Tuning a minibinder against a radical SAM protein from Brachyspira hyodysenteriae

A phenylalanine projects from a strand of this target, a radical SAM protein from Brachyspira hyodysenteriae, offering an aromatic surface amid lysines and an arginine. A 74-residue minibinder was modelled against that site. Every structure and effect described here came from computation, and none was measured.

Target sequence, possibly a single domain of the protein: MGEPLLNKNIYNMIPKANEIANDTVLVTNGSLLTKENSDKLIESNIKTIRISLQGINEEDYYKTCGYKIDFKSFLNNIKYLYENKSKSTKLFLKMPDISINTDERKKYFMNYLKINVII

Starting binder: GYMFPLLDGNDIFAADVEFDEDDNLWRIYAYYVDDDGDMRRLDIEATLPPGASEQELDDAAQRLLNRAAALAAQ

Backbone model:
Amino acid sequence: MGEPLLNKNIYNMIPKANEIANDTVLVTNGSLLTKENSDKLIESNIKTIRISLQGINEEDYYKTCGYKIDFKSFLNNIKYLYENKSKSTKLFLKMPDISINTDERKKYFMNYLKINVII
Amino acid sequence: GYMFPLLDGNDIFAADVEFDEDDNLWRIYAYYVDDDGDMRRLDIEATLPPGASEQELDDAAQRLLNRAAALAAQ
């Protein structure tokens, strides 16, 4: 299963899908959600975005993906998408069990999202 | 299991997807996330059969959370 934002044609496909479907859902790992690509998604009138996280911090990403992510920058890009999206566009995250395997980690990350993404 | 936050305005709703081994089915519970980050269970849920795919579970969690947000807006 590939990352759909690697396909440059995705932004042309979304408006066509909107004409025939009740909901258009983009499932992405979020790594390519630059401000430029977020602007293109917003312009496409995507109805739902689901971002599959690989962790809740840099350490999780290193363990899961084998590379050191700039997690603050990653979430700032999600914040940009969230602030600039249409009000009708829904934004979901998906957090794997290993990322939230204690109540302390769940509470930490939910609070992090409120402070750093939603405000 | 896994969790599925929905970001909606200034609110976060979350779904918790877990397999119930006693009843042999998937259960999806919905929560409101309060200002302290604590999850408050809502009185809505979904169940799916044991053969449900991850895509079916994700779609069901999305539908449940959309319902939770719509009910909160009333």

In the starting model, the binder's N-terminus and first strand ran along the target's strand, forming backbone hydrogen bonds with target Leu91, Leu93, Met95 and Asp97. The binder's first helix faced target Arg50, Phe92 and Lys94, while its other strands reached target Lys107, Met110 and Lys114. Each variant was made from the best design so far and compared with it.

1. Introducing Leu6Lys into the binder sharply lowered its predicted affinity for the target. Leu6, in the first strand, had rested against target Lys90 and Phe92, and with lysine there the binder could not be placed reliably. The substitution probably gave up a nonpolar contact while bringing a positive charge near target Lys90.

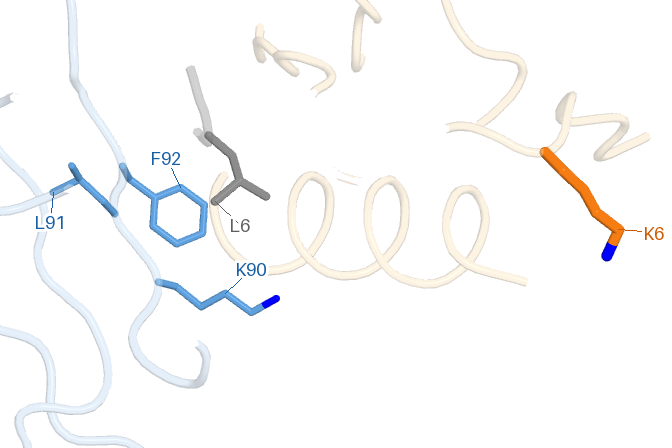
Leu6Lys laid onto the earlier pose, with the old side chain in gray, the new one in orange and target Lys90, Leu91 and Phe92 in blue. The close-ups each come from a single predicted structure, whose polar contacts are dashed; the discussion ignores those that don't recur across predictions.

2. Computationally, the binder carrying Asp35Glu + Glu54Arg + Asp58Gly bound very unfavorably compared with the best design so far. In the helix, Glu54 and Asp58 had both formed salt bridges with target Lys94. Arg54 now set a like charge beside that lysine, and Gly58 had no side chain to offer it. The loop residue Glu35 also failed to keep the bridge to target Lys114. Lost charge pairing was a likely cause, although the three effects could not be separated.

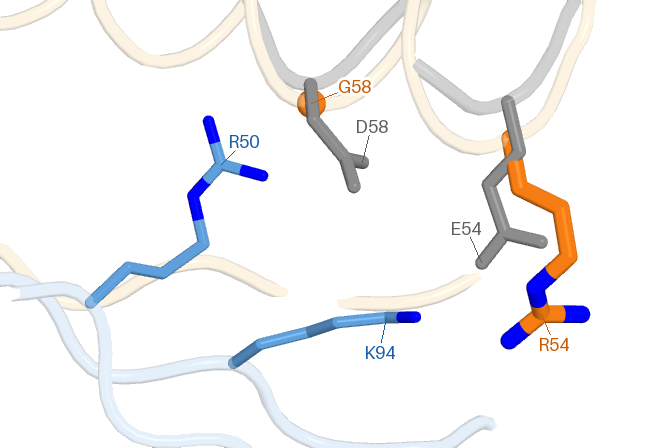
Asp58Gly and Glu54Arg with target Arg50 and Lys94.

3. Leu6Met + Asp8Asn rendered the binder neither more nor less potent in predicted binding. Met6 still lay against target Phe92, though it no longer met Lys90. Asn8 kept the hydrogen bond to target Tyr82, which used the binder's backbone and so did not require an acid. Methionine apparently preserved enough of leucine's nonpolar character, but the starting design remained the best so far.

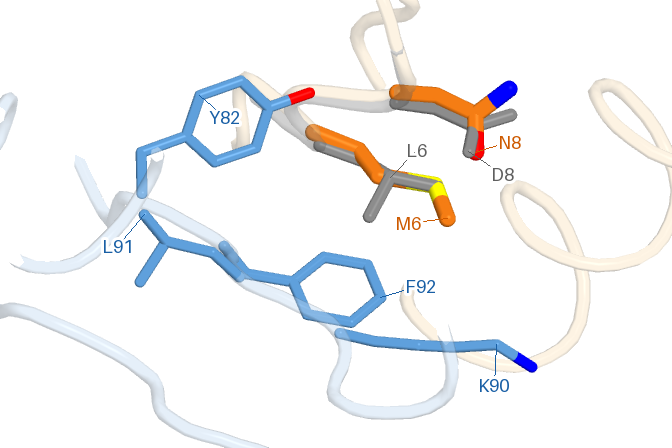
Leu6Met and Asp8Asn with target Tyr82, Lys90, Leu91 and Phe92.

4. With Ala14Leu + Asp16Arg, predicted binding to the target got better. Both positions lay in the second strand, where Ala14 had only grazed target Met110 and Asp16 had only grazed target Lys106. Leu14 found no consistent partner, and Arg16 placed a like charge near that lysine, so the contacts did not explain the gain. Both substitutions were carried forward.

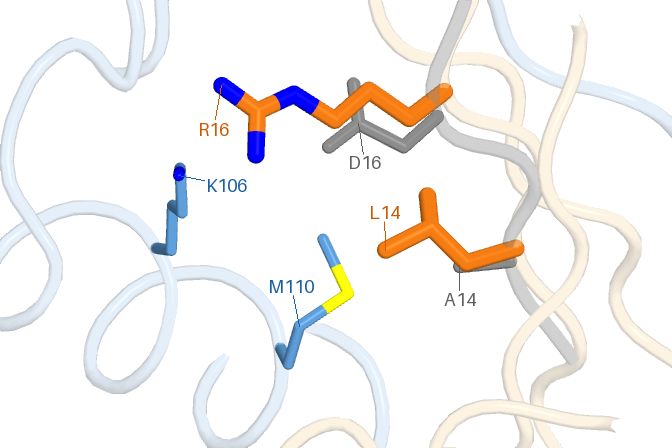
Asp16Arg and Ala14Leu with target Lys106 and Met110.

5. Carrying Met3Tyr + Leu6Lys + Asp58Glu, the modelled complex appeared far less stable than that of the best design so far. Tyr3 kept the backbone bond to target Met95, while Glu58 moved its salt bridge from target Lys94 to Arg50. Lys6 made no lasting contact, and the neighboring binder Pro5 lost its backbone bond to target Leu93. Leu6Lys was the chief suspect, having already been damaging alone.

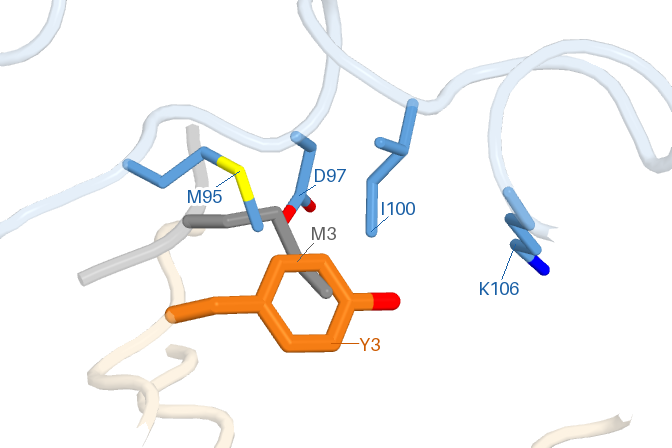
Met3Tyr with target Met95, Asp97, Ile100 and Lys106.

6. Introducing Tyr2Phe + Met3Tyr + Leu6Asp greatly reduced predicted affinity. All three lay in the first strand, where Tyr2 had touched target Lys94, Met3 had touched target Ile100 and Lys106, and Leu6 had covered target Phe92. No dependable arrangement of the complex emerged. Aspartate, like lysine, would be a poor partner for an aromatic face, although this variant did not isolate it.

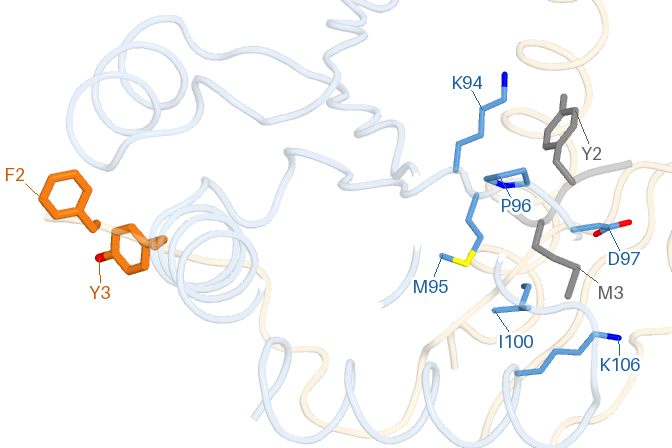
Met3Tyr and Tyr2Phe laid onto the earlier pose, with target Lys94, Met95, Pro96, Asp97, Ile100 and Lys106.

7. The binder carrying Gly1Tyr + Gln62Leu was computed to bind much less favorably than the best design so far. At the N-terminus, Tyr1 retained the backbone bond to target Asp97. In the helix, Leu62 still touched target Phe92 but could not reproduce glutamine's hydrogen bonds to target Asp23 and Arg50. The salt bridge to that arginine also passed from binder Asp59 to Asp58. Either the missing polar bonds or the bulkier terminus could have been responsible.

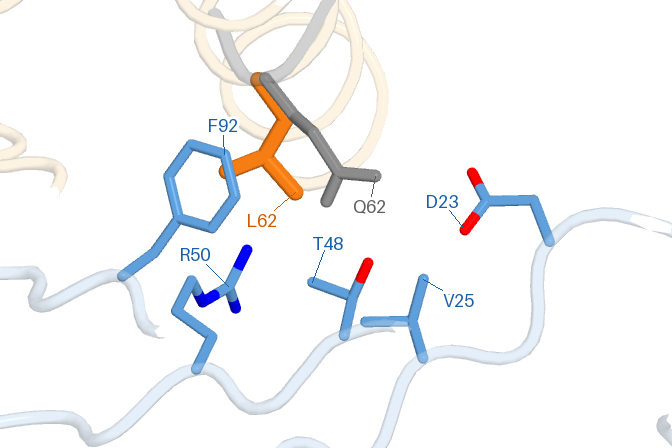
Gln62Leu with target Asp23, Val25, Thr48, Arg50 and Phe92.

8. Gln62Gly rendered the binder less potent in predicted binding. Glycine lost the hydrogen bonds to target Asp23 and Arg50 and scarcely reached Phe92. Glutamine seemed to suit this spot because its amide can both donate and accept hydrogen bonds while its methylene groups lie against the ring. Glycine may also have loosened the helix.

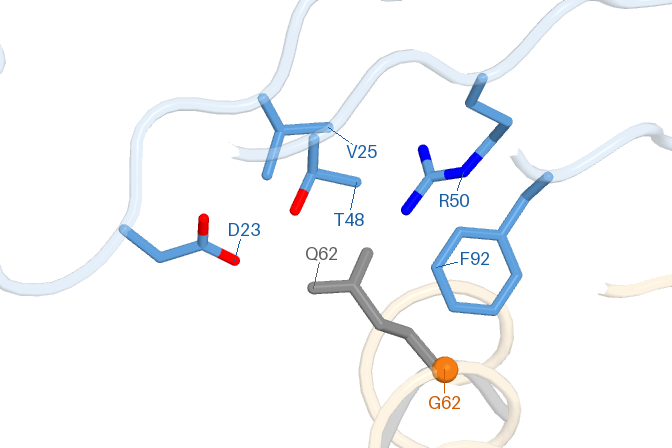
Gln62Gly with target Asp23, Val25, Thr48, Arg50 and Phe92.

9. With Leu7Ala + Asp8Tyr + Asp35Glu, predicted binding got much worse. Near the end of the first strand, Leu7 had nestled against target Tyr82 and Ile118, and Asp8 had bonded to Tyr82 through its backbone. Asp35 had paired with target Lys114. The variant had no well-defined binding position. Shortening Leu7 plausibly removed a hydrophobic anchor, but the other substitutions may have contributed.

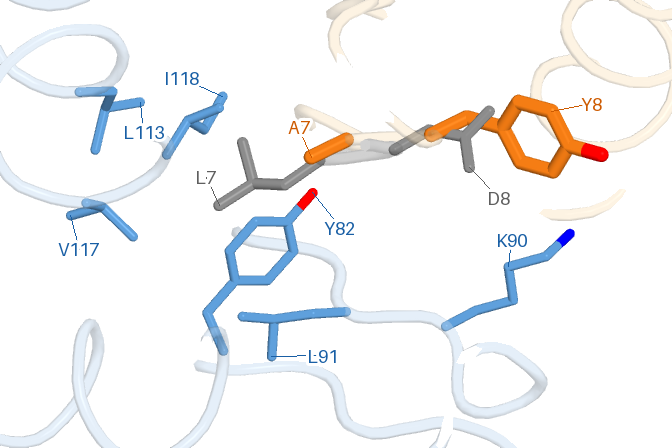
Leu7Ala and Asp8Tyr laid onto the earlier pose, with target Tyr82, Lys90, Leu91, Leu113, Val117 and Ile118.

10. Carrying Leu6Lys, this time alongside the inherited Leu14 and Arg16, the modelled complex appeared far less stable. Once again the binder could not be positioned with confidence when the leucine against target Lys90 and Phe92 was replaced by lysine. The improvement in the second strand evidently could not compensate.

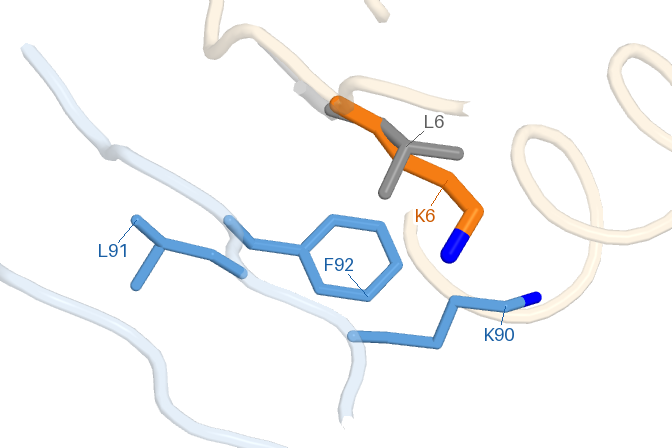
Leu6Lys laid onto the earlier pose, with target Lys90, Leu91 and Phe92.

11. Introducing Met3Tyr alone raised predicted affinity. Tyrosine kept the backbone bond to target Met95 and the contacts with Ile100 and Lys106, and it also reached target Asp97. Binder Arg16 no longer sat close to target Lys106. A broad ring with a polar tip may have suited this partly nonpolar, partly charged patch. The result suggested that its companions had caused the losses in variants 5 and 6, and Tyr3 was carried forward.

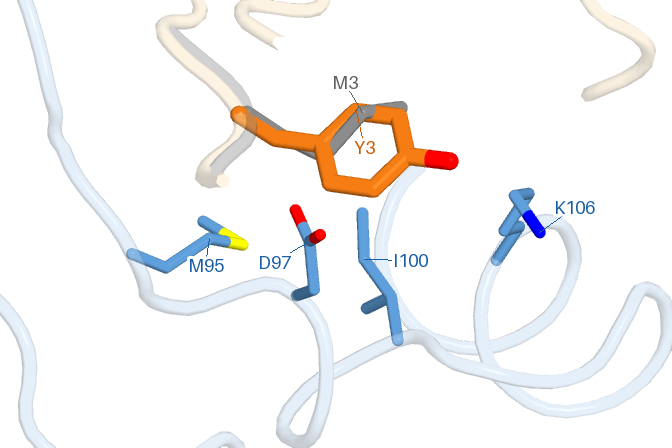
Met3Tyr with target Met95, Asp97, Ile100 and Lys106.

12. Computationally, the binder carrying Gly1Ala bound far less favorably than the best design so far. Alanine kept the backbone bond to target Asp97 and added contact with that residue, while binder Tyr3 gained a hydrogen bond to target Lys106. These contacts did not account for the loss. Together with variant 7, the result hinted that the terminus needed glycine's small size or flexibility.

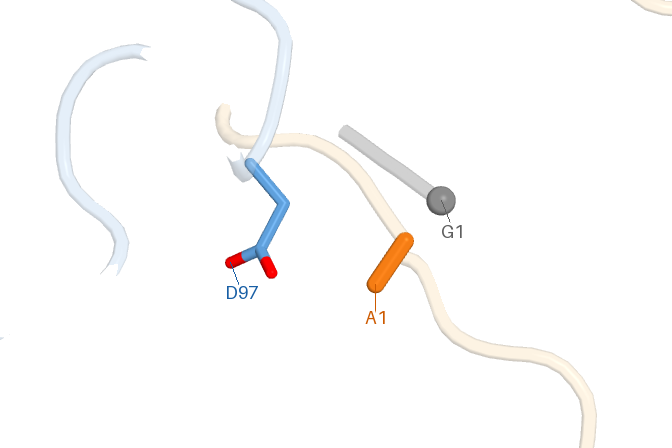
Gly1Ala with target Asp97.

13. Tyr2Asn + Tyr3Ile rendered the binder much less potent in predicted binding. Tyr2 had lain along target Lys94, and Tyr3 had spread across target Asp97, Ile100 and Lys106. With both rings gone, the model gave no trustworthy complex. The smaller side chains probably covered too little surface to secure this end of the strand, though their shares of the loss were unknown.

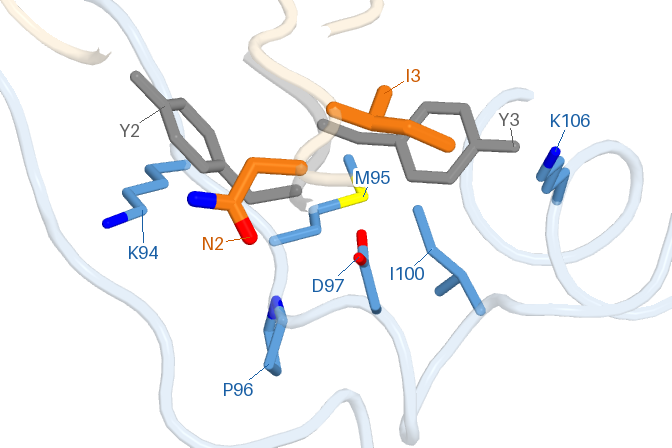
Tyr3Ile and Tyr2Asn laid onto the earlier pose, with target Lys94, Met95, Pro96, Asp97, Ile100 and Lys106.

14. With Asp8Glu + Gln62Glu, predicted binding got worse. Glu8 gained a salt bridge to target Lys90. Glu62 bridged to target Arg50 and bonded to Thr48, but lost the hydrogen bond to Asp23, which a charged carboxylate cannot donate. Binder Asn66 also lost its bond to target Lys90, and binder Leu7 its backbone bond to target Tyr82. The new ion pairs apparently did not repay the hydrogen bonds they displaced.

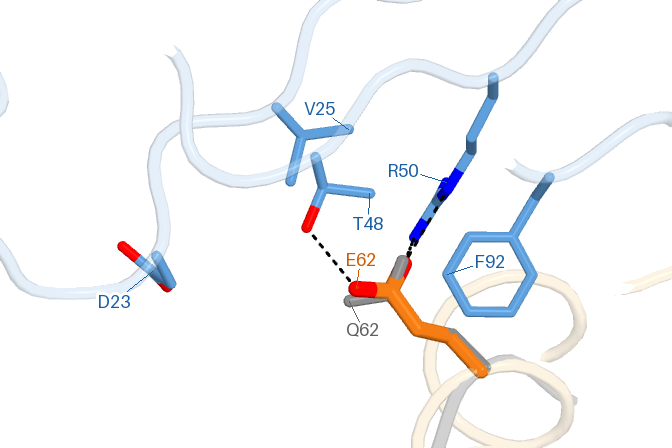
Gln62Glu with target Asp23, Val25, Thr48, Arg50 and Phe92.

15. Carrying Asn10Asp + Asp38Ser + Asp58Glu, the modelled complex appeared much less stable. The loop residue Asp10 drew away from target Ile118, and Ser38, in the fourth strand, lost the salt bridge to target Lys107. Glu58 paired with both target Arg50 and Lys94, but binder Phe4 lost contact with target Arg50 and Phe92. Weaker contact with the target's helices may have mattered, although no single substitution could be blamed.

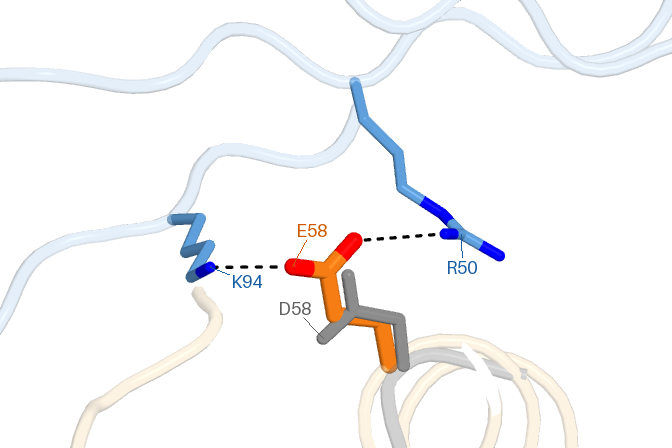
Asp58Glu with target Arg50 and Lys94.

16. Introducing Phe4Asp + Asp8Phe + Gly9Phe lowered predicted affinity steeply. Phe4 had lain among target Arg50, Phe92 and Lys94, while Asp8 and Gly9 had offered their backbones to target Tyr82. No reliable bound structure was obtained. Aspartate removed an aromatic surface from the middle of the strand, and the two new rings may have distorted the turn at its end.

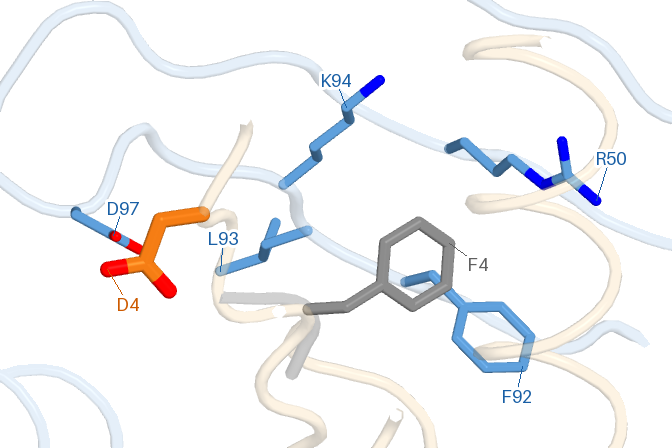
Phe4Asp laid onto the earlier pose, with target Arg50, Phe92, Leu93, Lys94 and Asp97.

17. The binder carrying Tyr2Phe + Pro5Ile + Asp58Glu was computed to bind more favorably than the best design so far. Phe2 kept the contact with target Lys94 without a hydroxyl. Ile5 retained the backbone bond to target Leu93, while its side chain met target Leu113 in place of Leu93 and Met95. Isoleucine generally fits a strand better than proline does. The longer Glu58 reached target Arg50 as well as Lys94, and binder Leu14 now touched target Met110. No one substitution could be credited, especially as Glu58 had also appeared in two poorer variants, and all three were carried forward.

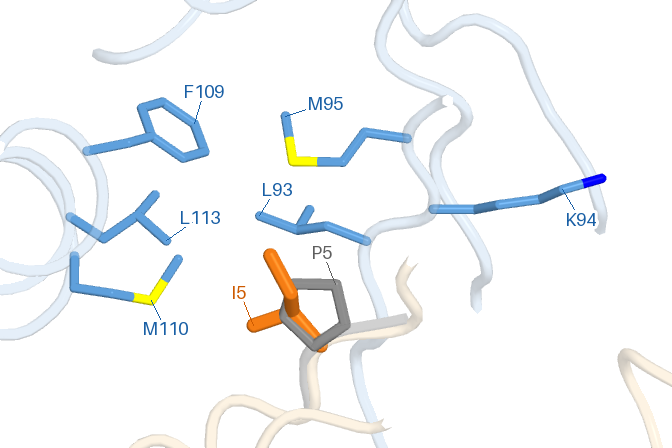
Pro5Ile with target Leu93, Lys94, Met95, Phe109, Met110 and Leu113.

18. Leu7Arg + Gly37Phe + Leu65Met rendered the binder far less potent in predicted binding. Arg7 still touched target Tyr82 but lost leucine's backbone bonds to Tyr82 and Leu91, and binder Asp8 lost its bond to that tyrosine too. Phe37, in the fourth strand, gained contact with target Met110, Asn111, Lys114 and Ile115, while Met65 in the helix stayed against target Phe92. A charged residue in a largely nonpolar site may have unseated the end of the first strand, though the bulk of Phe37 could also have shifted the binder.

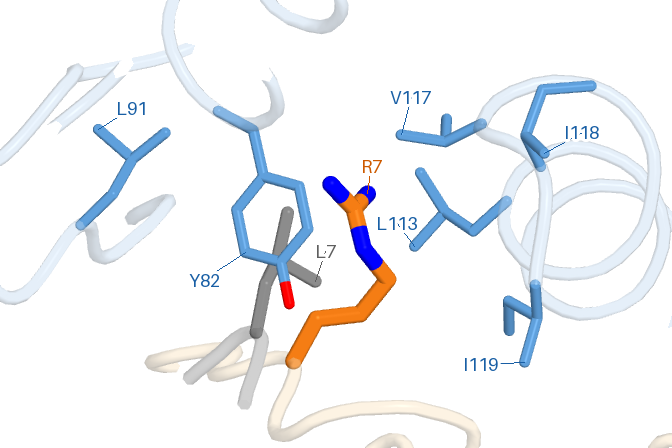
Leu7Arg with target Tyr82, Leu91, Leu113, Val117, Ile118 and Ile119.

19. With Phe4Gln + Glu54Gln, predicted binding stayed about where it was. Gln4 kept contact with target Phe92 but not with Arg50 or Lys94, and Gln54 gave up its salt bridge to that lysine. Neither the ring nor the charge therefore seemed essential, perhaps because binder Glu58 was available to both basic residues. These substitutions were not retained.

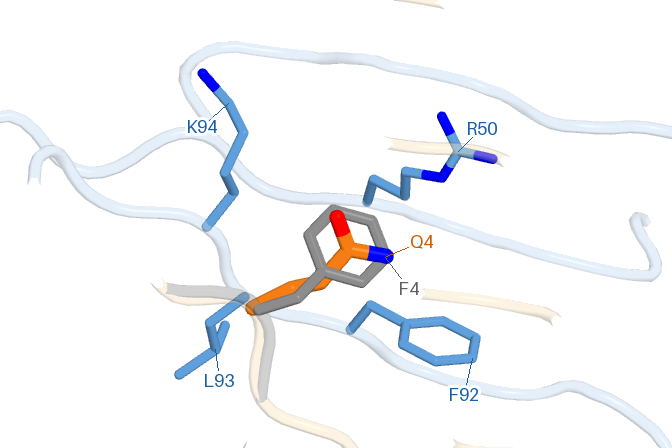
Phe4Gln with target Arg50, Phe92, Leu93 and Lys94.

The best design overall was variant 17, which differed from the start by Tyr2Phe + Met3Tyr + Pro5Ile + Ala14Leu + Asp16Arg + Asp58Glu. It was predicted to bind far better than the starting binder, and its interface was modelled with confidence.

Final binder: GFYFILLDGNDIFLARVEFDEDDNLWRIYAYYVDDDGDMRRLDIEATLPPGASEQELEDAAQRLLNRAAALAAQ

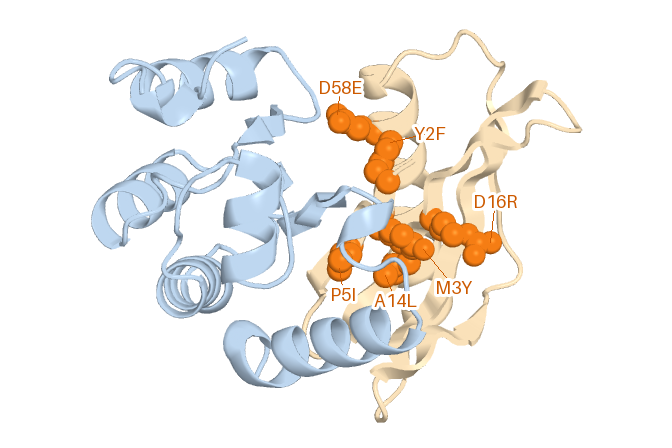
The whole final complex, with the target in pale blue, the binder in pale orange and the side chains that differ from the start as orange spheres.

The predictions favor a binder whose first strand pairs with the target's backbone from Leu91 to Asp97. Along that strand they favor glycine at position 1, an aromatic ring at 2, tyrosine at 3, and leucine or methionine at 6 against target Phe92. Position 4 appears to accept phenylalanine or glutamine. Isoleucine at 5 and leucine at 7, facing target Leu113 and Tyr82 respectively, are supported only by combined substitutions, as are Leu14 and Arg16 in the second strand.

In the binder's helix, the predictions favor glutamine at 62, linking target Asp23 and Arg50, and an acid at 58 for target Arg50 and Lys94. Keeping binder Asp38 opposite target Lys107 also looks prudent. The clearest things to avoid are lysine at 6, even a methyl side chain at 1, and glycine at 62. Less certainly, the models discourage a small or charged residue at 7, bulky residues at 8 and 9, and a positive charge facing target Lys94.